Fitting an antibody to the chaperone Tir

This site on the molecular chaperone Tir, from Alphaproteobacteria, poses a mixed chemical problem. Charges of both signs sit among exposed nonpolar side chains, on helices and a neighbouring loop, so a binder has to cover greasy surface without stranding a charge. All structures and binding outcomes here are computed, and none comes from an assay.

Target sequence: MTAMQDEEIKSALRLFCEFNGIEVPETIDDDVIAIDVNGVTEIWLSYLDAGELEVYAEIEGIDTDDPGIQRLLLESNFMGMATGSARFAISPVNDKAVLSERWNYERLLAENAPEGLGRFAAMVESWRTEGVALLQSKARGDEEQPGVPENAEIFRL

Starting antibody Fv: VH: QVQLVQSGSELKKPGASVKVSCKASGYNFTIHSIHWVRQAPGQGLEWMGWIFPYDGETTYADDFKGRFVFSLDTSVSTAYLQISSLKAEDTAVYYCARANILIDTLDYWGQGTLVTVSS VL: DIVMTQSPLSLPVTPGEPASISCKSSQSLRQPEKQSLLTAWYLQKPGQSPQLLIYWLSSRASGVPDRFSGSGSGTDFTLKISRVEAEDVGVYYCKQSFGSPAFGQGTKLEIK

Modelled complex:
Amino acid sequence: MTAMQDEEIKSALRLFCEFNGIEVPETIDDDVIAIDVNGVTEIWLSYLDAGELEVYAEIEGIDTDDPGIQRLLLESNFMGMATGSARFAISPVNDKAVLSERWNYERLLAENAPEGLGRFAAMVESWRTEGVALLQSKARGDEEQPGVPENAEIFRL
Amino acid sequence: QVQLVQSGSELKKPGASVKVSCKASGYNFTIHSIHWVRQAPGQGLEWMGWIFPYDGETTYADDFKGRFVFSLDTSVSTAYLQISSLKAEDTAVYYCARANILIDTLDYWGQGTLVTVSS
Amino acid sequence: DIVMTQSPLSLPVTPGEPASISCKSSQSLRQPEKQSLLTAWYLQKPGQSPQLLIYWLSSRASGVPDRFSGSGSGTDFTLKISRVEAEDVGVYYCKQSFGSPAFGQGTKLEIK
């Protein structure tokens, strides 16, 4: 039963790679598969029981030991406000911040799966670029941060 | 420094077409959607829809399905609004704005492009 | 479709006095907490593009002075200015992004 569902997911991943012109990763027989979205974002897929998988990426530069950051990561998850259908977690293995999303194999086989991975990858890249600064700014109360929107001269005193 | 720079004003006759450009700089163009907002003379802001540069996906407000088309040229980080079969009621300032994917709001705006449609 | 209704539409204020602008959504969606959090406020100064003031109901955008505050719940939202300054003149718009995105009609703040 479990072995048959694992083969079904692996077959789905191979079909996904083939349809999108992605070379099937050497890690496909491991419990974790890495794929590269748009040549920029490395996304990990981890097999789960019952035809599910976790789609995730690590977000470097987040200080996961800071209680203020920990709180803001949890707040970012609330109702999907900053994470959409994904969520932040802190890996107990290496203490890195992780953005992750639960997929079933049917979602991976859906016609719009590439768009879904693209949106997840865009979220990851946004957090890797602007999101770290946002977290640091909010955790500090950001009265010291420079960088004002182009129209910010309206509010300068 | 994020910037959105729009093309200059246009004067058109009814039935013509117009294409407004919105060139983005100072950020990764592919990971934030571009929204279009209309403001008729003396009126408020009207949301038209968005385009997502990462995959080219579009969404149009109901009133803007048909004659209004969003497009992109990612090689020059530029979004476009094309309006076909122009009507006098299309006279307005058209804004592009970046929606920050993390906060889901329009955090940077172009300067606006006045499109005037008159006989 | 959701309609955002602002009041007042015109707001003459004496400098140094407080100001308050109301925005109401025509309907409460199934996720009212998310609807509230996807509410933002914009200011359009005379002759300028709109600019973001408040996102996520109550968070100030970068560079926005702390005299601006946003609040609300359900379908009722409020922007407050604790002490109006001359540079605050312009048209204020609320916007919600949950469901069918919509702007309010605008509130013109003027110095009297």

Numbering is sequential along each chain. Each design is made from, and compared with, the best one so far, called the template.

1. Q: Following heavy-chain Y54Q, how does the design compare with the starting template? A: It is predicted to bind better. In CDR-H2, the tyrosine hydrogen-bonds to target N38 and lies against N38, G118, A121 and A122. Glutamine keeps only the G118 contact, the binder shifts, and two light-chain framework contacts with target F155 disappear. These losses do not explain the gain, though a slimmer side chain may let the antibody settle more comfortably. Y54Q is carried forward.

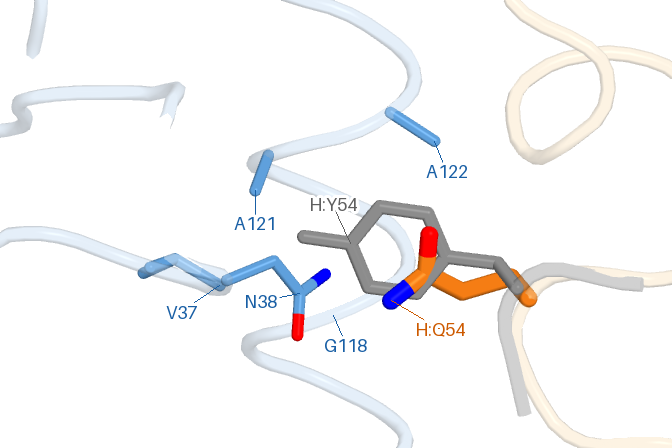
Heavy-chain Y54Q near target N38, G118, A121 and A122, with the old side chain gray, the new one orange and target residues blue. These views use one predicted model apiece and draw its polar contacts as dashes; the discussion ignores those that don't recur across predictions.

2. Q: Should I expect heavy-chain I101F with light-chain L38F to leave binding intact, or change it? A: Change it, much for the worse, the model predicts. In the template, I101 in CDR-H3 rests against target M123, and L38 in CDR-L1 against target M81. With both phenylalanines, the binder cannot be placed reliably. Rigid rings may crowd these spots, but either mutation could be responsible.

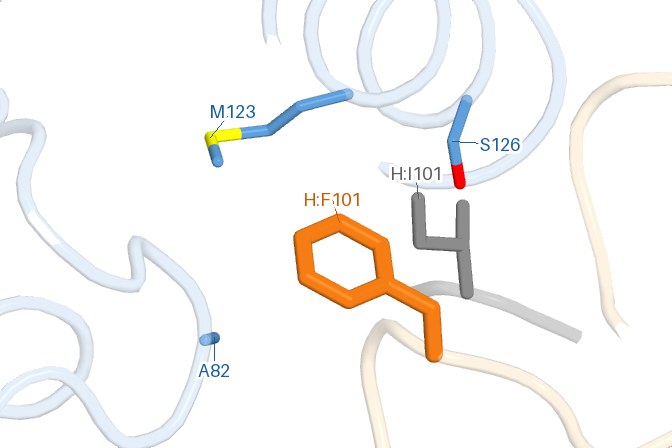
Heavy-chain I101F beside target A82, M123 and S126.

3. Q: Is predicted binding preserved, improved, or reduced following heavy-chain F52Q? A: Reduced. The CDR-H2 phenylalanine lies against target R119, whereas glutamine only grazes it. The binder moves, and heavy-chain E57 loses its salt bridge to that arginine. An aromatic face suits arginine's flat, charged end and may hold it in place for acidic partners.

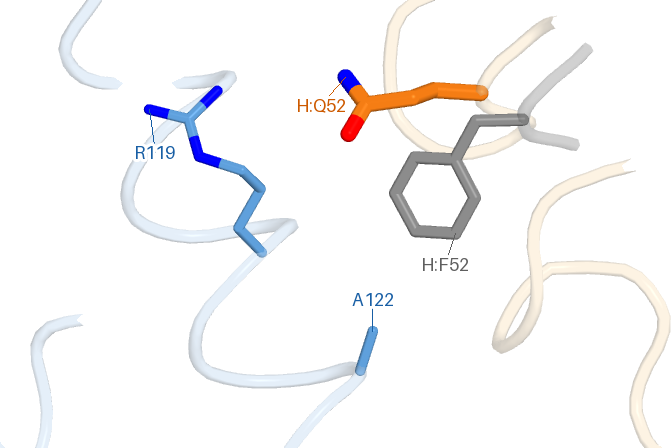
Heavy-chain F52Q beside target R119 and A122.

4. Q: How does heavy-chain L102K compare with the template? A: It is predicted to bind far worse. This CDR-H3 leucine nestles against target S126, W127 and L134, and the lysine design has no dependable placement. Burying a charge on this largely nonpolar patch probably costs too much.

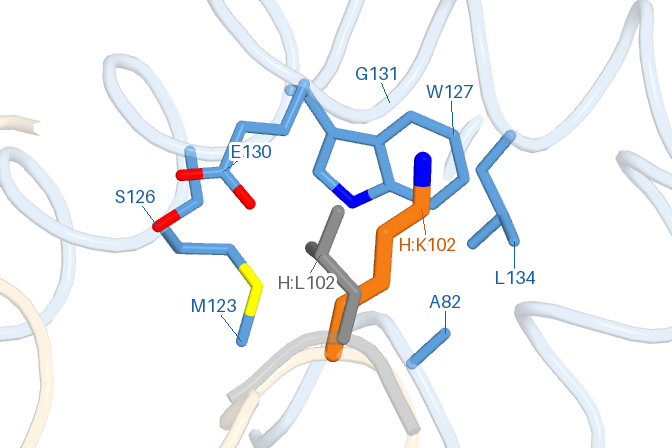
Heavy-chain L102K, laid onto the earlier design's pose, near target S126, W127, E130 and L134.

5. Q: Should I expect heavy-chain N28Y with light-chain L38F to change binding? A: Yes, the prediction is much worse. N28 in CDR-H1 only brushes target E125, while L38 contacts target M81, and the mutant's position is too uncertain to show new contacts. L38F is shared with design 2, which makes it a suspect, but it is never tried alone.

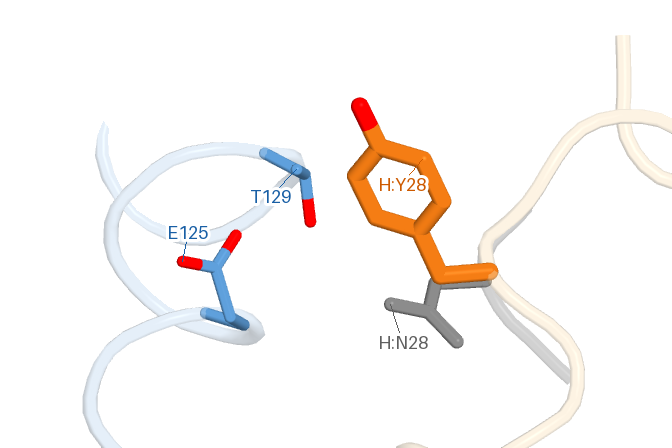
Heavy-chain N28Y near target E125 and T129.

6. Q: Is computed binding preserved, improved, or reduced following heavy-chain R98K? A: Greatly reduced. Both side chains form a salt bridge from CDR-H3 to target E130, and in the shifted complex heavy-chain N100 even gains a hydrogen bond to E130. The contacts therefore leave the drop unexplained. Arginine's broader hydrogen-bonding group may support a geometry that lysine cannot.

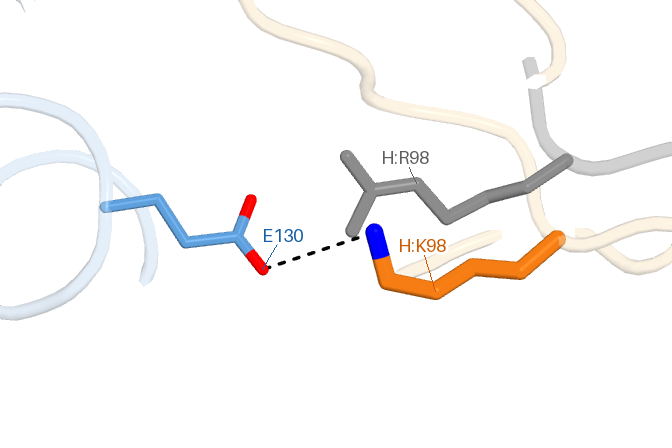
Heavy-chain R98K beside target E130.

7. Q: Following heavy-chain S33E, how does the design compare with the template? A: It is predicted to bind better. The CDR-H1 serine has no lasting target contact, but glutamate reaches target R119 and forms a salt bridge. The binder adjusts, and light-chain L37 picks up target F155. Added reach and a complementary charge plausibly account for the gain. S33E joins Y54Q in the template.

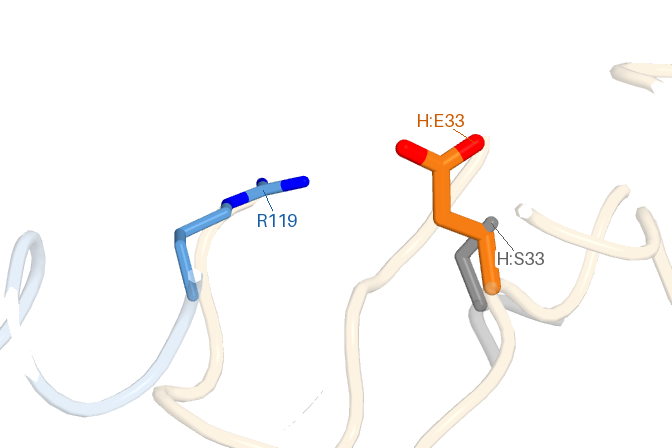
Heavy-chain S33E beside target R119.

8. Q: Should I expect heavy-chain F52T to leave binding intact? A: No, predicted binding worsens. Threonine lacks the ring's contact with target R119. As the binder moves, heavy-chain E33 loses its salt bridge, and heavy-chain Q54 loses both its G118 contact and a hydrogen bond it makes to target N38 in this template. A new hydrogen bond from heavy-chain N28 to target E125 apparently cannot compensate.

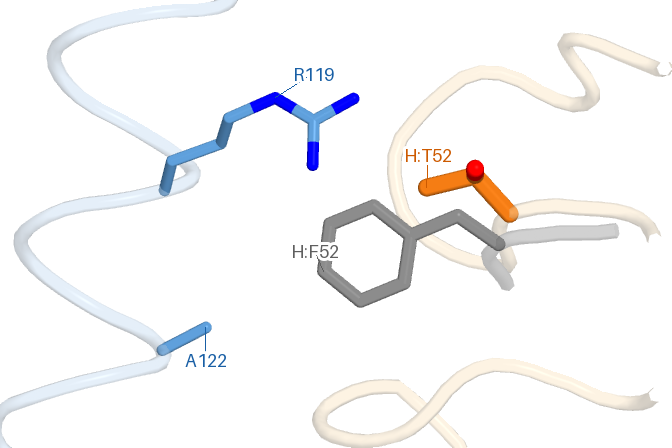
Heavy-chain F52T near target R119 and A122.

9. Q: Is predicted binding preserved, improved, or reduced following light-chain L37E? A: Sharply reduced. The CDR-L1 leucine touches target F78, M81 and F155, while glutamate holds none of them. The complex rearranges, and light-chain K34 also lets go of M81. A carboxylate probably prefers water to this greasy surface.

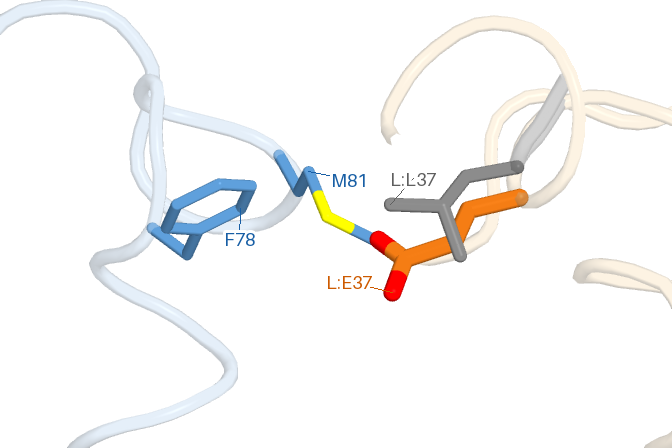
Light-chain L37E near target F78 and M81, with the old binder laid onto the new pose.

10. Q: How does heavy-chain F52L with light-chain Y55F compare with the template? A: It is predicted to bind far worse. Leucine scarcely reaches target R119. At framework position 55, phenylalanine sits against target L134, where tyrosine only skims L134 and K138. The binder shifts and loses the E33 salt bridge, the Q54 hydrogen bond and the L37 contact with target F155. This resembles the other F52 replacements, although Y55F may contribute.

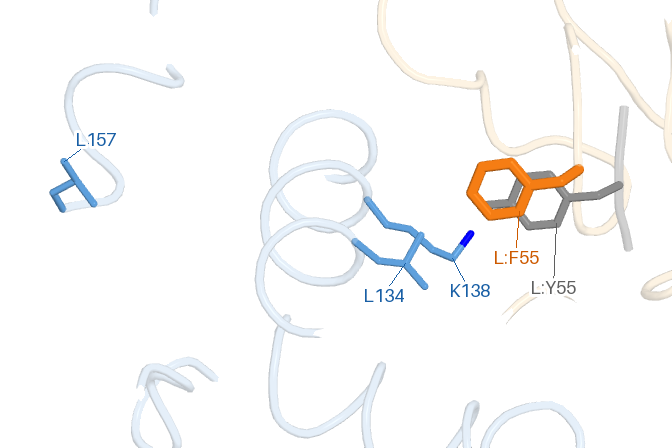
Light-chain Y55F near target L134, K138 and L157.

11. Q: Should I expect heavy-chain E33R to leave binding intact, or change it? A: Change it, for the worse, according to the model. Arginine gives up the salt bridge to target R119 and finds no stable partner. Heavy-chain D55 pairs with R119 instead, and light-chain L37 leaves target F155. With serine and arginine both behind glutamate, negative charge seems to matter here, beyond length alone.

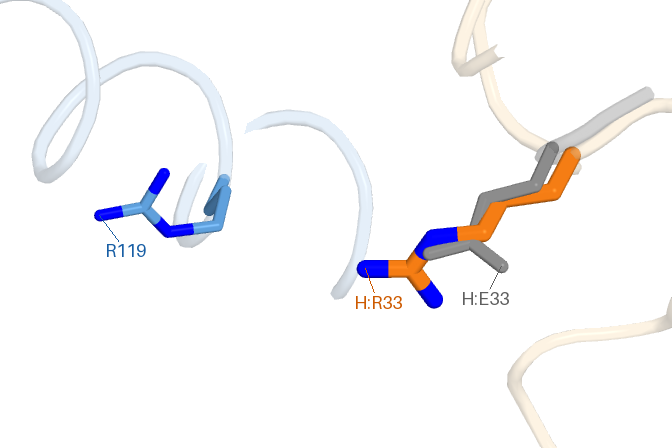
Heavy-chain E33R near target R119.

12. Q: Is predicted binding preserved, improved, or reduced following heavy-chain F52A with light-chain K34R? A: Greatly reduced. Alanine loses touch with target R119. In CDR-L1, arginine keeps lysine's contacts with target M79 and M81 but not its hydrogen bond to the M79 backbone. The shifted binder also loses the E33 salt bridge, the Q54 hydrogen bond and heavy-chain I31's contact with target A122. Both mutations remove something, so their shares are unknown.

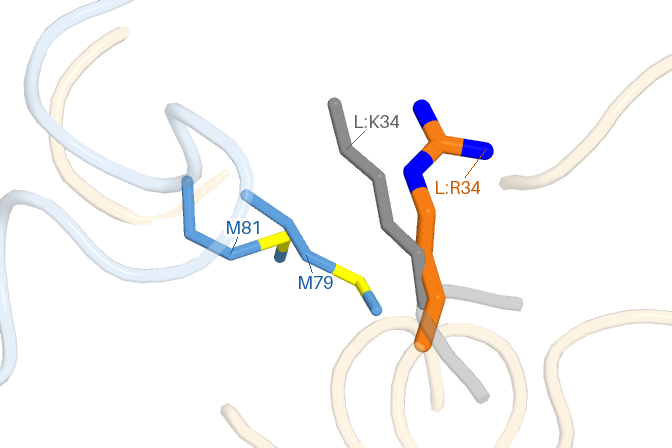
Light-chain K34R beside target M79 and M81.

13. Q: Following heavy-chain I31Q, how does the design compare with the template? A: It is predicted to bind far worse. The CDR-H1 isoleucine covers target A122, E125 and S126. Glutamine keeps E125 and hydrogen-bonds to T129, but the binder moves, breaking the Q54 hydrogen bond and the L37 contact with target F155. The new polar bond seems a poor trade for a close fit along the helix.

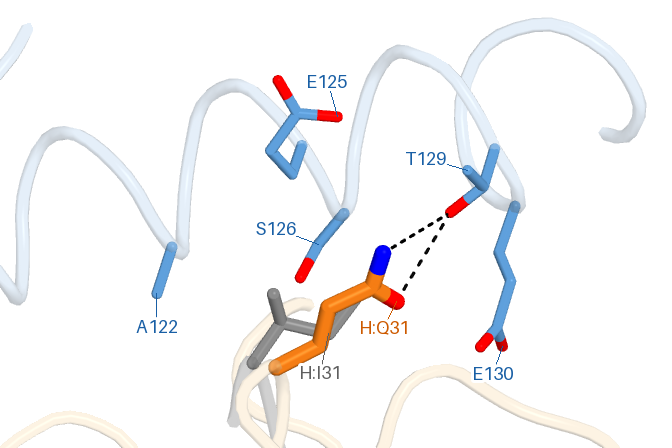
Heavy-chain I31Q near target A122, E125, S126 and T129.

14. Q: Should I expect light-chain Y55K with light-chain W56M to change binding? A: Yes, the prediction is much worse. In the template, Y55 lightly touches target L134 and K138, and W56 in CDR-L2 covers target M81 and A82. The mutant yields no trustworthy arrangement. Losing the broad tryptophan ring or placing a positive charge near K138 could each be the cause.

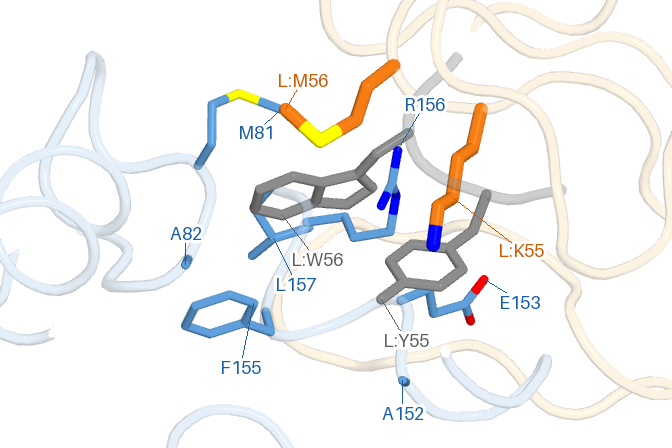
Light-chain W56M and Y55K near target M81, A82 and F155.

15. Q: Is predicted binding preserved, improved, or reduced following heavy-chain H32Q with light-chain S59D? A: Improved. In CDR-H1, histidine's hydrogen bond to target E130 gives way to one from glutamine to target S126. In CDR-L2, serine hardly meets target K138, whereas aspartate forms a salt bridge with it. Heavy-chain D104 gains contact with target M81, and light-chain L37 leaves F155. The new charge pair is an appealing explanation, but neither mutation is tested alone. Both enter the template.

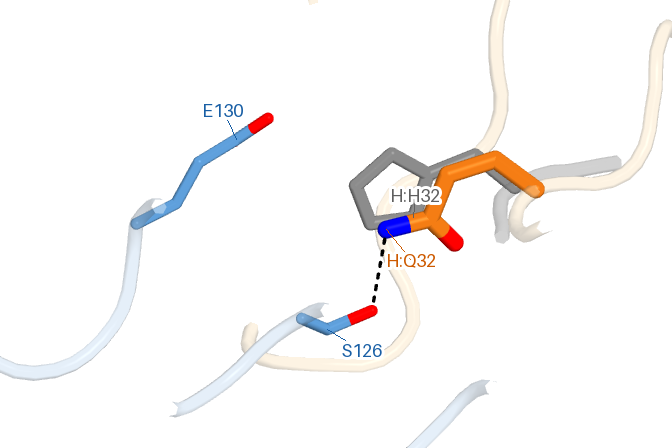
Heavy-chain H32Q beside target S126 and E130.

16. Q: How does heavy-chain L102W with heavy-chain I103W compare with the template? A: It is predicted to bind far worse. W102 keeps leucine's contacts with target S126 and W127, trading E130 for A82 and G131. W103 meets target W127 and L134, where isoleucine only grazes L134. The binder shifts and heavy-chain D55 pairs with target R119, but heavy-chain I101 loses S126 and D104 loses M81. Together, the large rings may push CDR-H3 out of position.

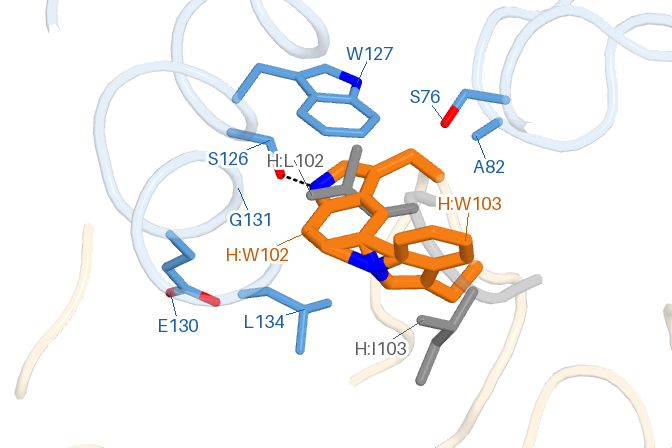
Heavy-chain L102W and I103W near target A82, S126, W127, G131 and L134.

17. Q: Should I expect heavy-chain I101Q to leave binding intact, or change it? A: Leave it about intact, the model suggests. Isoleucine touches target M123 and S126. Glutamine keeps M123 and hydrogen-bonds to S126, while heavy-chain L102 loses contact with target E130. The gains and losses seem to balance, and the template keeps I101.

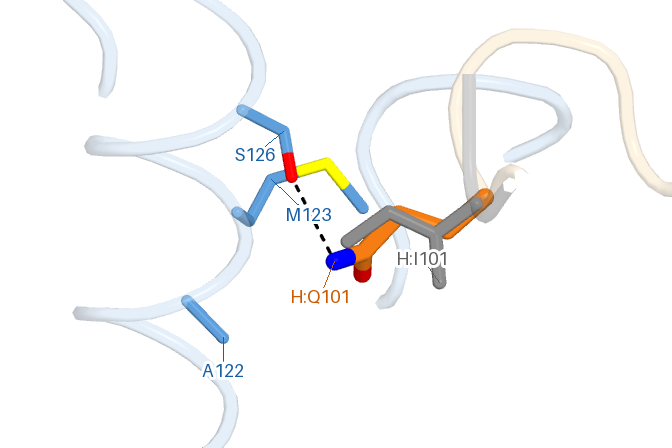
Heavy-chain I101Q beside target A122, M123 and S126.

The best overall is design 15, carrying heavy-chain H32Q, S33E and Y54Q with light-chain S59D. It is predicted to bind far better than the start, and its interface is modelled with confidence.

Final sequence: VH: QVQLVQSGSELKKPGASVKVSCKASGYNFTIQEIHWVRQAPGQGLEWMGWIFPQDGETTYADDFKGRFVFSLDTSVSTAYLQISSLKAEDTAVYYCARANILIDTLDYWGQGTLVTVSS VL: DIVMTQSPLSLPVTPGEPASISCKSSQSLRQPEKQSLLTAWYLQKPGQSPQLLIYWLSDRASGVPDRFSGSGSGTDFTLKISRVEAEDVGVYYCKQSFGSPAFGQGTKLEIK

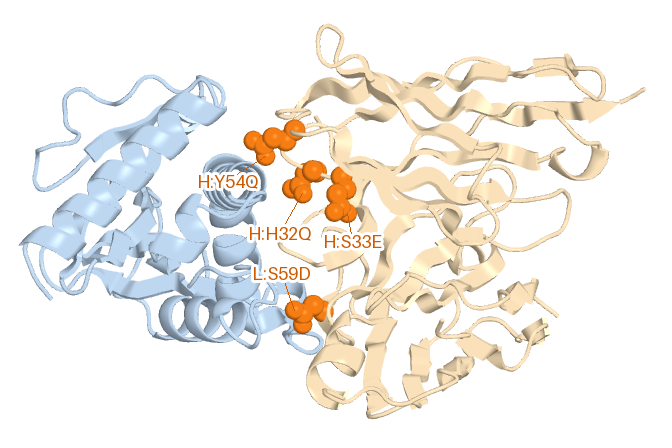
The final complex, with the target pale blue, the binder pale orange and side chains that differ from the start as orange spheres.

What does this target want from a binder? The predictions favor surrounding target R119 with an aromatic ring at heavy-chain 52 and glutamates at heavy-chain 33 and 57. Target E130 is better served by arginine than lysine at heavy-chain 98. Along the helix between them, they favor nonpolar heavy-chain I31 and L102, while position 101 accepts isoleucine or glutamine and position 54 does better with glutamine than tyrosine. Heavy-chain Q32 and light-chain D59, meeting target S126 and K138, are supported as a pair.

On the target loop bearing F78, M79, M81 and A82, the predictions favor nonpolar light-chain L37. Light-chain K34, L38 and W56 also hold this loop and look worth keeping, though each is changed only alongside another mutation.

The models argue against charges on the greasy patches, a positive residue facing R119, smaller replacements for heavy-chain F52, and paired tryptophans in CDR-H3. Extra contacts alone do not make for better predicted binding, especially when they displace existing ones.